Client: The target is the epoxyqueuosine reductase QueH from the Parcubacteria group.

Target sequence: MPAVLLHTCCAPCGGFVIKELQTMGYAVTVFYYNPNVFPEDEYKLRLREAERFCQKENVELIEGEYDYESWKEKIRGHESAPERGSRCEICITLRLQETAQVASERGFDAIASTLTISPHKSAEMVNAIGHEMADLYGLQFIDRIWRKANGFKKSCDLAEQEHFHRQDYCGCEFSIRSKPTIDKVE

Starting minibinder: DEYIYLFAMRYLFRKYHDKEGVGEELKRVYRKFLRALFFIKKDPEYYRERLEEMKSIVKKYLKNN

Computed backbone of the complex, before any changes:
């Protein structure tokens, strides 16, 4: 049974994608690597939810390193980029690179990502980076746009059913959709 | 801006990764740089060396176009 390391941003998205990958014949391990999530309490909340879901489903979870200050250093100069812009490109590259590196080191056959389930992310960008990272490490990338066939709705339904924390942003401090800053008044 | 070179490397890798010789060179340099991003504070000389290697390769293959 081929093994896939699934980069997972949160429990609702992971829950749906795990089942899809298992139906495709993969042995699934979740990789929770989200150094972009701020504040740390939000990171811990999402992690606890993912851990509970993986335990319930008898799926292994590997936690990646959380060092928010180190992550901010890597996106320095791109804090003001729009969603789907350069900051997201850097962030997705780093998260999928770590997924591919861990998958290679631990003998997985493939990687996948839950990031294409959100309508707010560029599925094209995520999948392009996923193929690049898999190719760099000699892995297969499971190229799916999970939000097709109502994947987004199904992940929202799972969140309601399991009483998962409702998420109103990707977790990134700089992705909070909102108003102009108060400091700038014309 | 070092990220201009990262985005250029992604373009070159996507275009040439299957080209014999060129693709293997790009793969080695790109992978080493991505790993070096985790050493910016721990070993800044190693990071700078990997960054310069990436810049050199980017310039080489963009110049030849």
């Amino acid at each position: 049974m081929p093994a896939v390391l699934l980069h997972t941003c949160c429990a609702p998205c992971g829950g749906f994608v795990i089942k899809e990958l298992q139906t495709m014949g993969y042995a699934v391990t979740v990789f929770y690597y989200n150094p972009n999530v701020f504040p740390e309490d939000e990171y811990k909340l999402r992690l606890r939810e993912a851990e509970r879901f993986c335990q319930k489903e008898n799926v292994e979870l590997i936690e990646g390193e959380y060092d928010y200050e180190s992550w901010k250093e890597k996106i320095r100069g791109h804090e003001s980029a729009p969603e789907r812009g350069s900051r997201c490109e850097i962030c997705i590259t780093l998260r999928l690179q770590e997924t591919a590196q861990v998958a290679s080191e631990r003998g997985f056959d493939a990687i996948a990502s839950t990031l294409t389930i959100s309508p707010h992310k560029s599925a094209e960008m995520v999948n392009a980076i996923g193929h690049e990272m898999a190719d760099l490490y000699g892995l297969q990338f499971i190229d799916r746009i999970w939000r097709k066939a109502n994947g987004f709705k199904k992940s929202c339904d799972l969140a309601e059913q399991e009483h998962f924390h409702r998420q109103d942003y990707c977790g990134c401090e700089f992705s909070i959709r909102s108003k102009p800053t108060i400091d700038k008044v014309e | 801006d070092e990220y201009i070179y990262l985005f250029a490397m992604r373009y070159l890798f996507r275009k040439y990764h299957d080209k014999e010789g060129v693709g293997e060179e790009l793969k080695r340099v790109y992978r080493k740089f991505l790993r070096a991003l985790f050493f910016i504070k721990k070993d800044p000389e190693y990071y700078r060396e990997r960054l310069e290697e990436m810049k050199s390769i980017v310039k080489k293959y963009l110049k030849n176009n």

Consultant: Every structure and outcome here is a computed prediction, not a measurement.

Client: What does H17V+R31F do to the binder?

Consultant: It is predicted to impair binding severely, leaving no reliable pose. The binder's loop residue His17 only grazes target Asp135, but Arg31 in helix 2 hydrogen-bonds to the target's Leu136 backbone and rests against Tyr137. A phenylalanine side chain cannot donate that bond, though either swap could be responsible.

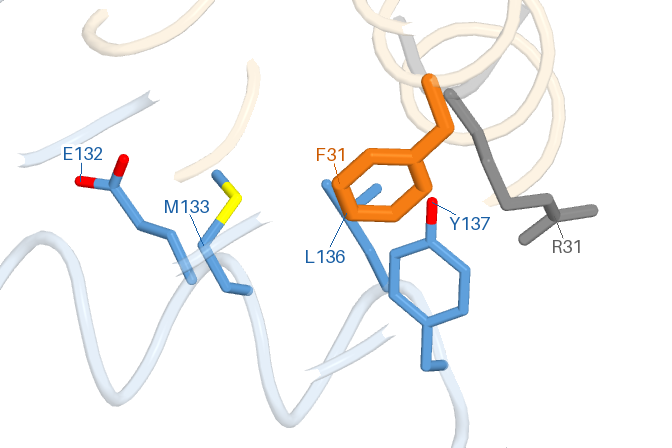
R31F overlaid on the earlier pose near target Leu136 and Tyr137, with the old side chain gray, the new orange and target residues blue. Here and below, any dashes link polar atoms that lie close in one sampled model; the text counts only contacts that most of the models share.

Client: And F13M+R14L+Y30Q?

Consultant: This variant is predicted to bind far more weakly and cannot be placed confidently. Originally, binder Phe13 and Tyr30 meet target Leu136 from separate helices, while binder Arg14 forms a salt bridge with target Glu132. Removing the rings and the charge together probably undermines that patch.

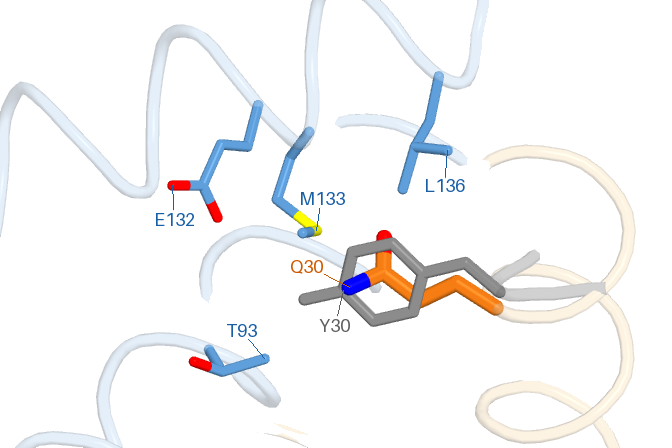
Y30Q overlaid on the earlier pose near target Met133 and Leu136.

Client: What about Y3I+F38L?

Consultant: Predicted binding is much weaker, with no dependable pose. Binder Tyr3 hydrogen-bonds to the target's Lys74 backbone and touches His78 and Ile90; binder Phe38 lies against target Lys74 and Glu98. Smaller aliphatic side chains offer less surface and no hydrogen bond.

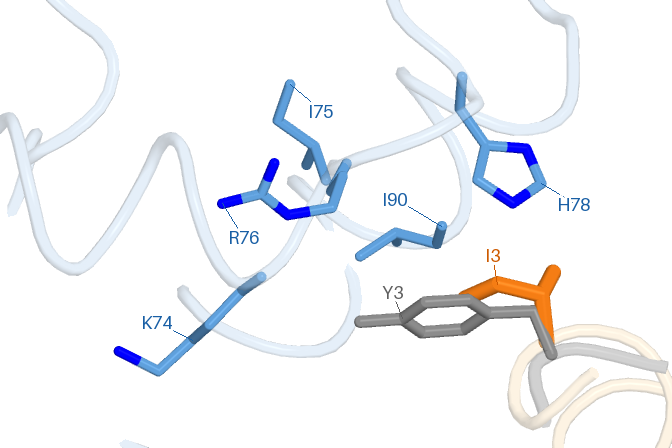
Y3I overlaid on the earlier pose near target Lys74, His78 and Ile90.

Client: How does R10H+F13N fare?

Consultant: It is predicted to impair binding greatly, and its placement is uncertain. In helix 1, binder Arg10 pairs with target Glu89 and Glu132. Shorter, mostly neutral histidine probably serves those acids poorly, but the Phe13 ring disappears too.

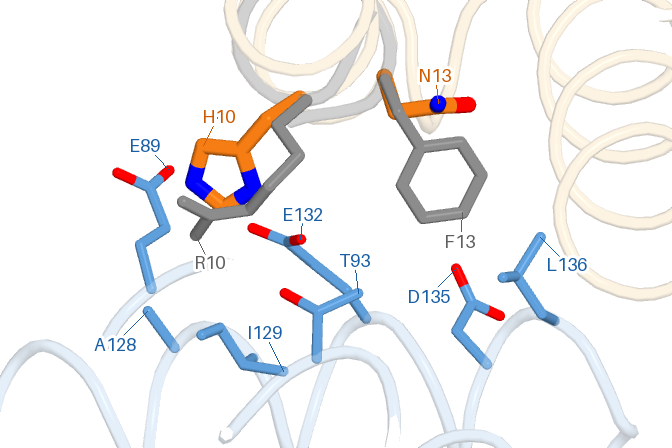
R10H+F13N overlaid on the earlier pose near target Glu89, Glu132 and Leu136.

Client: And L6F+R10K?

Consultant: This variant is predicted to bind far more tightly and becomes the running best. Binder Leu6 has no stable contact, whereas Phe6 reaches target Thr93. Binder Lys10 keeps the salt bridges to target Glu89 and Glu132 and hydrogen-bonds to Thr93. Those acids also gain bonds from binder Arg14 and Tyr30, respectively. Added packing and a richer polar network may both contribute.

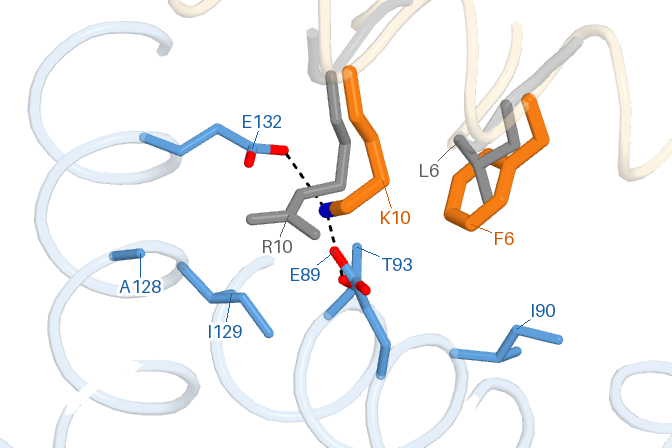
L6F+R10K near target Glu89, Thr93 and Glu132.

Client: Building on that, what about K10L+K32E+K41P?

Consultant: It is predicted to bind more weakly. Binder Leu10 still touches target Glu89 but loses lysine's salt bridges and hydrogen bond. That seems the likeliest cause, since binder positions 32 and 41 hardly engage the target, although binder Tyr3 also loses its hydrogen bond.

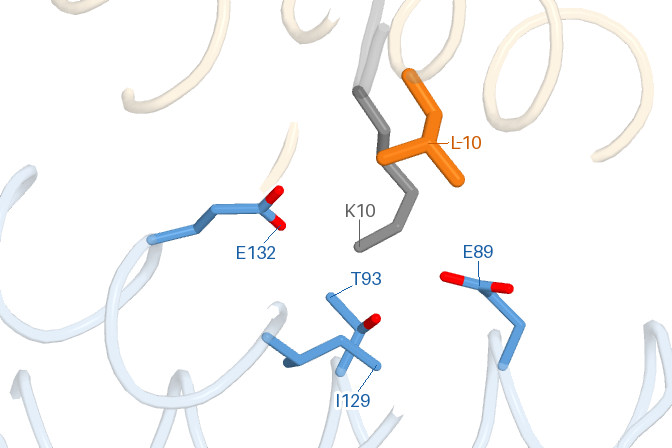
K10L near target Glu89, Thr93 and Glu132.

Client: What happens with Y30R+R31W+L37E?

Consultant: These helix 2 swaps are predicted to impair binding heavily, and no convincing pose emerges. In the running best, binder Tyr30 and Arg31 together cover target Met133, Leu136 and Tyr137, while binder Leu37 touches target Lys74. New charge and bulk may disturb that packing.

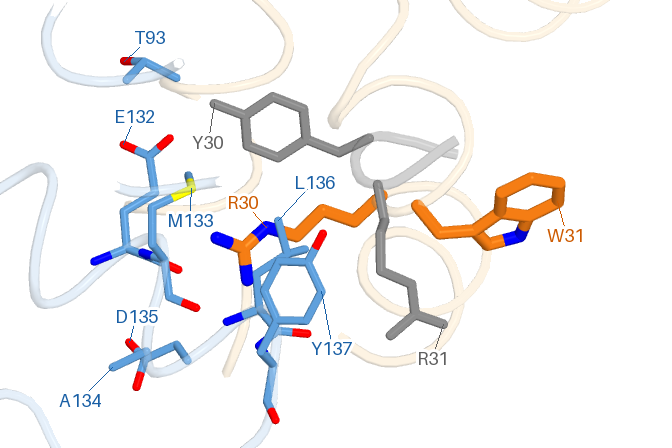
Y30R+R31W overlaid on the earlier pose near target Met133, Leu136 and Tyr137.

Client: And Y3H+D18K?

Consultant: The pair is predicted to improve binding, and both swaps carry forward. Binder His3 retains the bond to the target's Lys74 backbone, adds a hydrogen bond to His78 and touches Ile75. Its compact ring can donate and accept hydrogen bonds, which may suit this site. Binder loop position 18 has no lasting contact in either design.

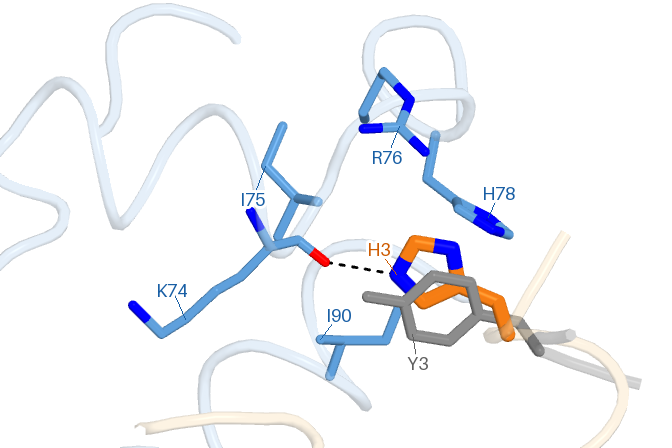
Y3H near target Lys74, Ile75 and His78.

Client: What does E2Y+F6N+L34K do?

Consultant: It is predicted to bind much more weakly, without a trustworthy pose. The swaps remove binder Glu2, which pairs with target Arg76, and Phe6, which covers target Ile90 and Thr93. They also put a charge where binder Leu34 meets target Gln97 and Met133. Any of these could hurt.

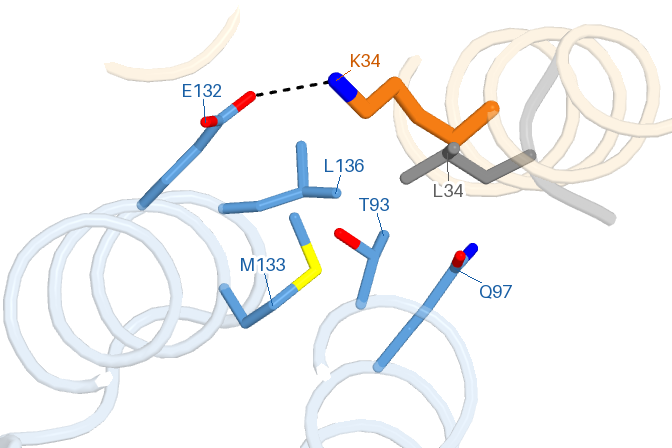
L34K near target Gln97 and Met133.

Client: How about R35K+F39H?

Consultant: Predicted binding is essentially unchanged, so the running best stays. In helix 2, binder Lys35 loses arginine's salt bridge to target Glu98 and hydrogen bond to Gln101. Binder His39 trades phenylalanine's packing against target Leu94 and Glu98 for hydrogen bonds to Gln97 and Glu98. Gains and losses may cancel.

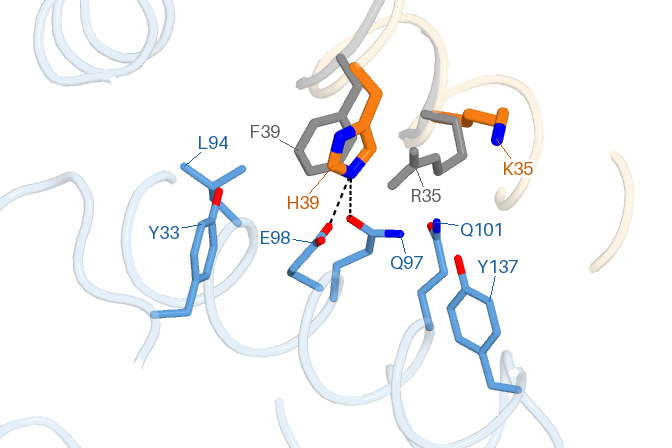
R35K+F39H near target Leu94, Gln97, Glu98 and Gln101.

Client: And F6V+F38V?

Consultant: Binding is predicted to be far weaker, with no settled placement. Binder Phe6 and Phe38 approach target Thr93 from different helices, also covering Ile90 and Leu94, respectively. Valine is hydrophobic but probably too short to replace these rings.

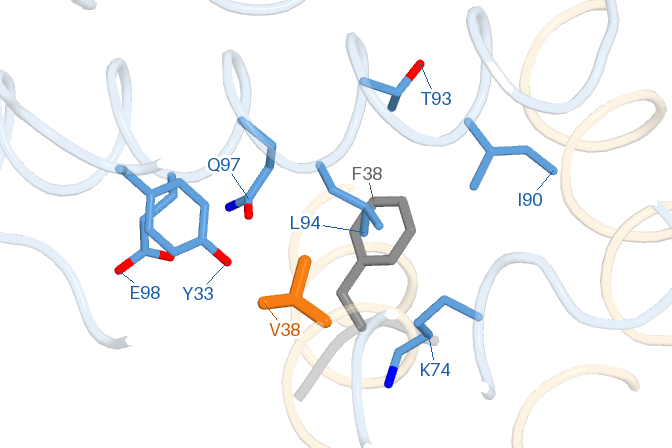
F38V near target Lys74, Thr93 and Leu94.

Client: What about L37F+P44L+R50K?

Consultant: This variant is predicted to bind more tightly and becomes the running best. Binder Leu37 has no consistent contact by now, whereas Phe37 lies against target Lys74 and makes a backbone hydrogen bond with it. Neighbouring Phe38 gains contact with target Ile90. The helix 3 swaps make no stable target contact, though they could help indirectly.

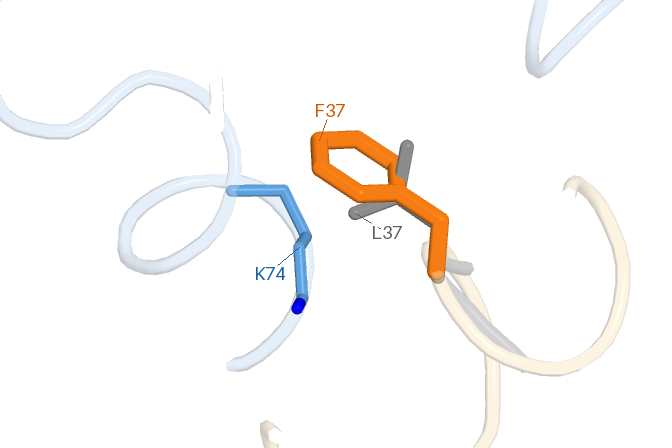
L37F beside target Lys74.

Client: How does H3W+F7T+R14H fare?

Consultant: These helix 1 swaps are predicted to impair binding sharply. Binder Trp3 still touches target His78 and Ile90 but lacks histidine's hydrogen bonds. Binder Thr7 loses phenylalanine's packing against target Ser86, Glu89 and Ile90. Binder His14 keeps only a hydrogen bond to target Glu132 in place of a salt bridge. The losses plausibly add up.

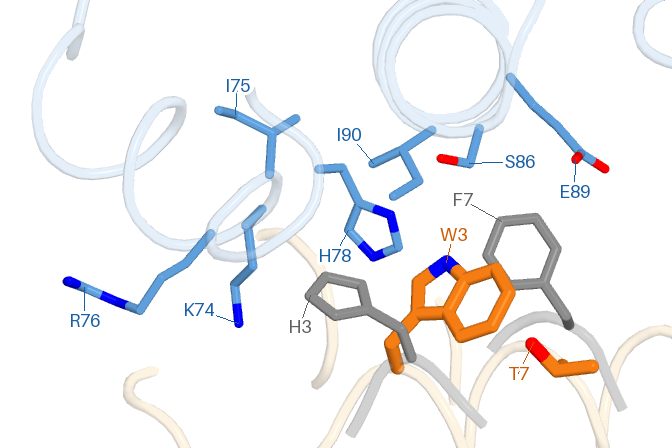
H3W+F7T near target His78, Ser86, Glu89 and Ile90.

Client: And R31V+L34A?

Consultant: The design is predicted to bind far more weakly. Binder Val31 still touches target Leu136 but loses the bond to its backbone and the contact with Tyr137. Binder Ala34 only brushes target Gln97 and no longer reaches Met133. Shortening both side chains probably leaves helix 2 poorly seated.

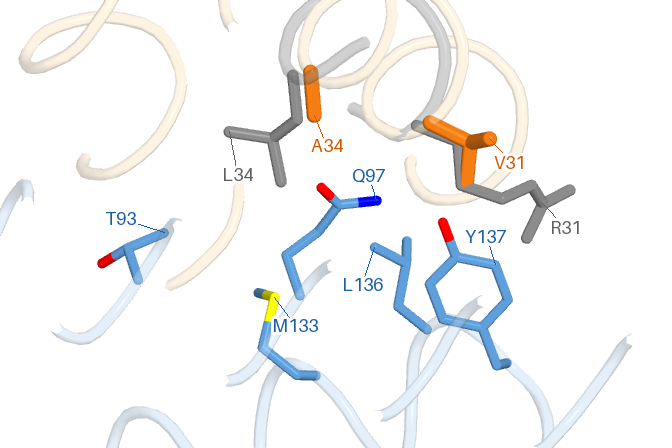
R31V+L34A near target Gln97, Met133, Leu136 and Tyr137.

Client: What happens with F6Y+R14L+R31S?

Consultant: It is predicted to impair binding greatly. Binder Tyr6 gains hydrogen bonds to target Glu89 and Thr93, but replacing the arginines removes the salt bridge to target Glu132 and the bond to the Leu136 backbone. Binder His3 also loses its bond to target His78. These losses may outweigh any gain; tyrosine's own effect remains unknown.

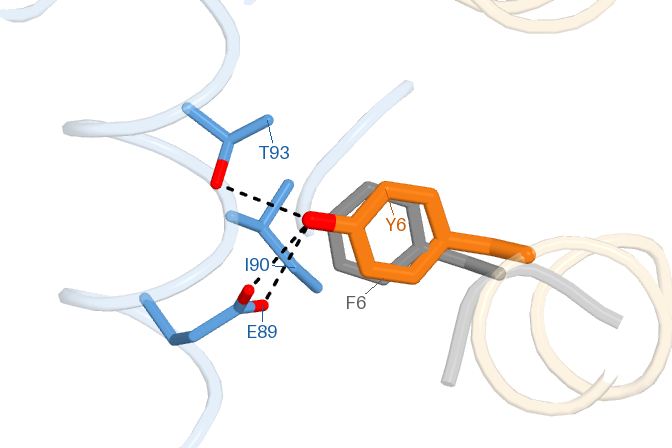
F6Y near target Glu89, Ile90 and Thr93.

Client: And K27H+L34M?

Consultant: Weaker binding is predicted. In helix 2, binder His27 replaces lysine's salt bridge to target Asp135 with a hydrogen bond. Binder Met34 merely skims target Thr93 and Gln97, losing leucine's contact with Met133. Both charge and shape may matter here.

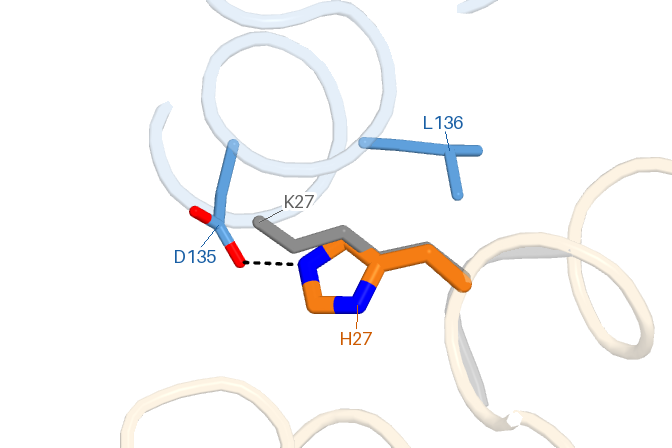
K27H near target Asp135 and Leu136.

Client: Which design is best overall?

Consultant: The one carrying Y3H+L6F+R10K+D18K+L37F+P44L+R50K, which has a confidently modelled interface and is predicted to bind far more tightly than the start.

Final sequence: DEHIYFFAMKYLFRKYHKKEGVGEELKRVYRKFLRAFFFIKKDLEYYREKLEEMKSIVKKYLKNN

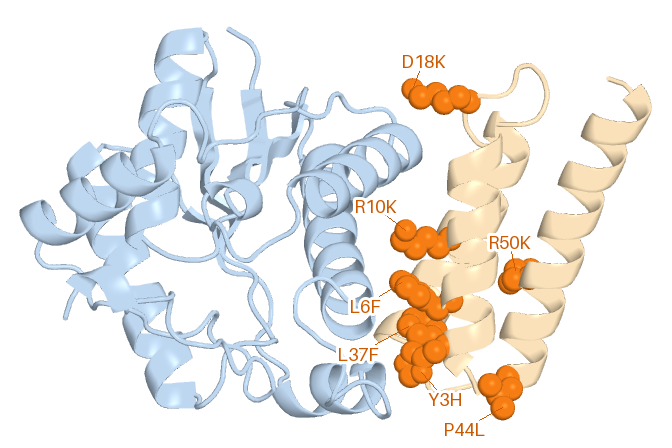
The final complex, with the target pale blue, the binder pale orange and side chains changed from the start as orange spheres.

Client: So what does this target want from a binder?

Consultant: The predictions favor aromatic rings at binder positions 6, 7 and 38 around target Ile90, Thr93 and Leu94. Beside target Lys74 they favor binder Phe37 and a compact hydrogen-bonding ring, His3. Around target Met133 and Leu136, they favor packing from binder Phe13, Tyr30 and Leu34, with Arg31 reaching the target backbone.

They also favor positive charges facing the target's acids: binder Lys10 at Glu89, Arg14 at Glu132, and Lys27 at Asp135, joined by Lys18 in the final model. Binder positions 35 and 39 appear more tolerant.

The changes to avoid are shrinking the packing residues, making them polar or charged, and neutralizing the salt bridges. Since every variant combines swaps, each single-position preference remains an inference.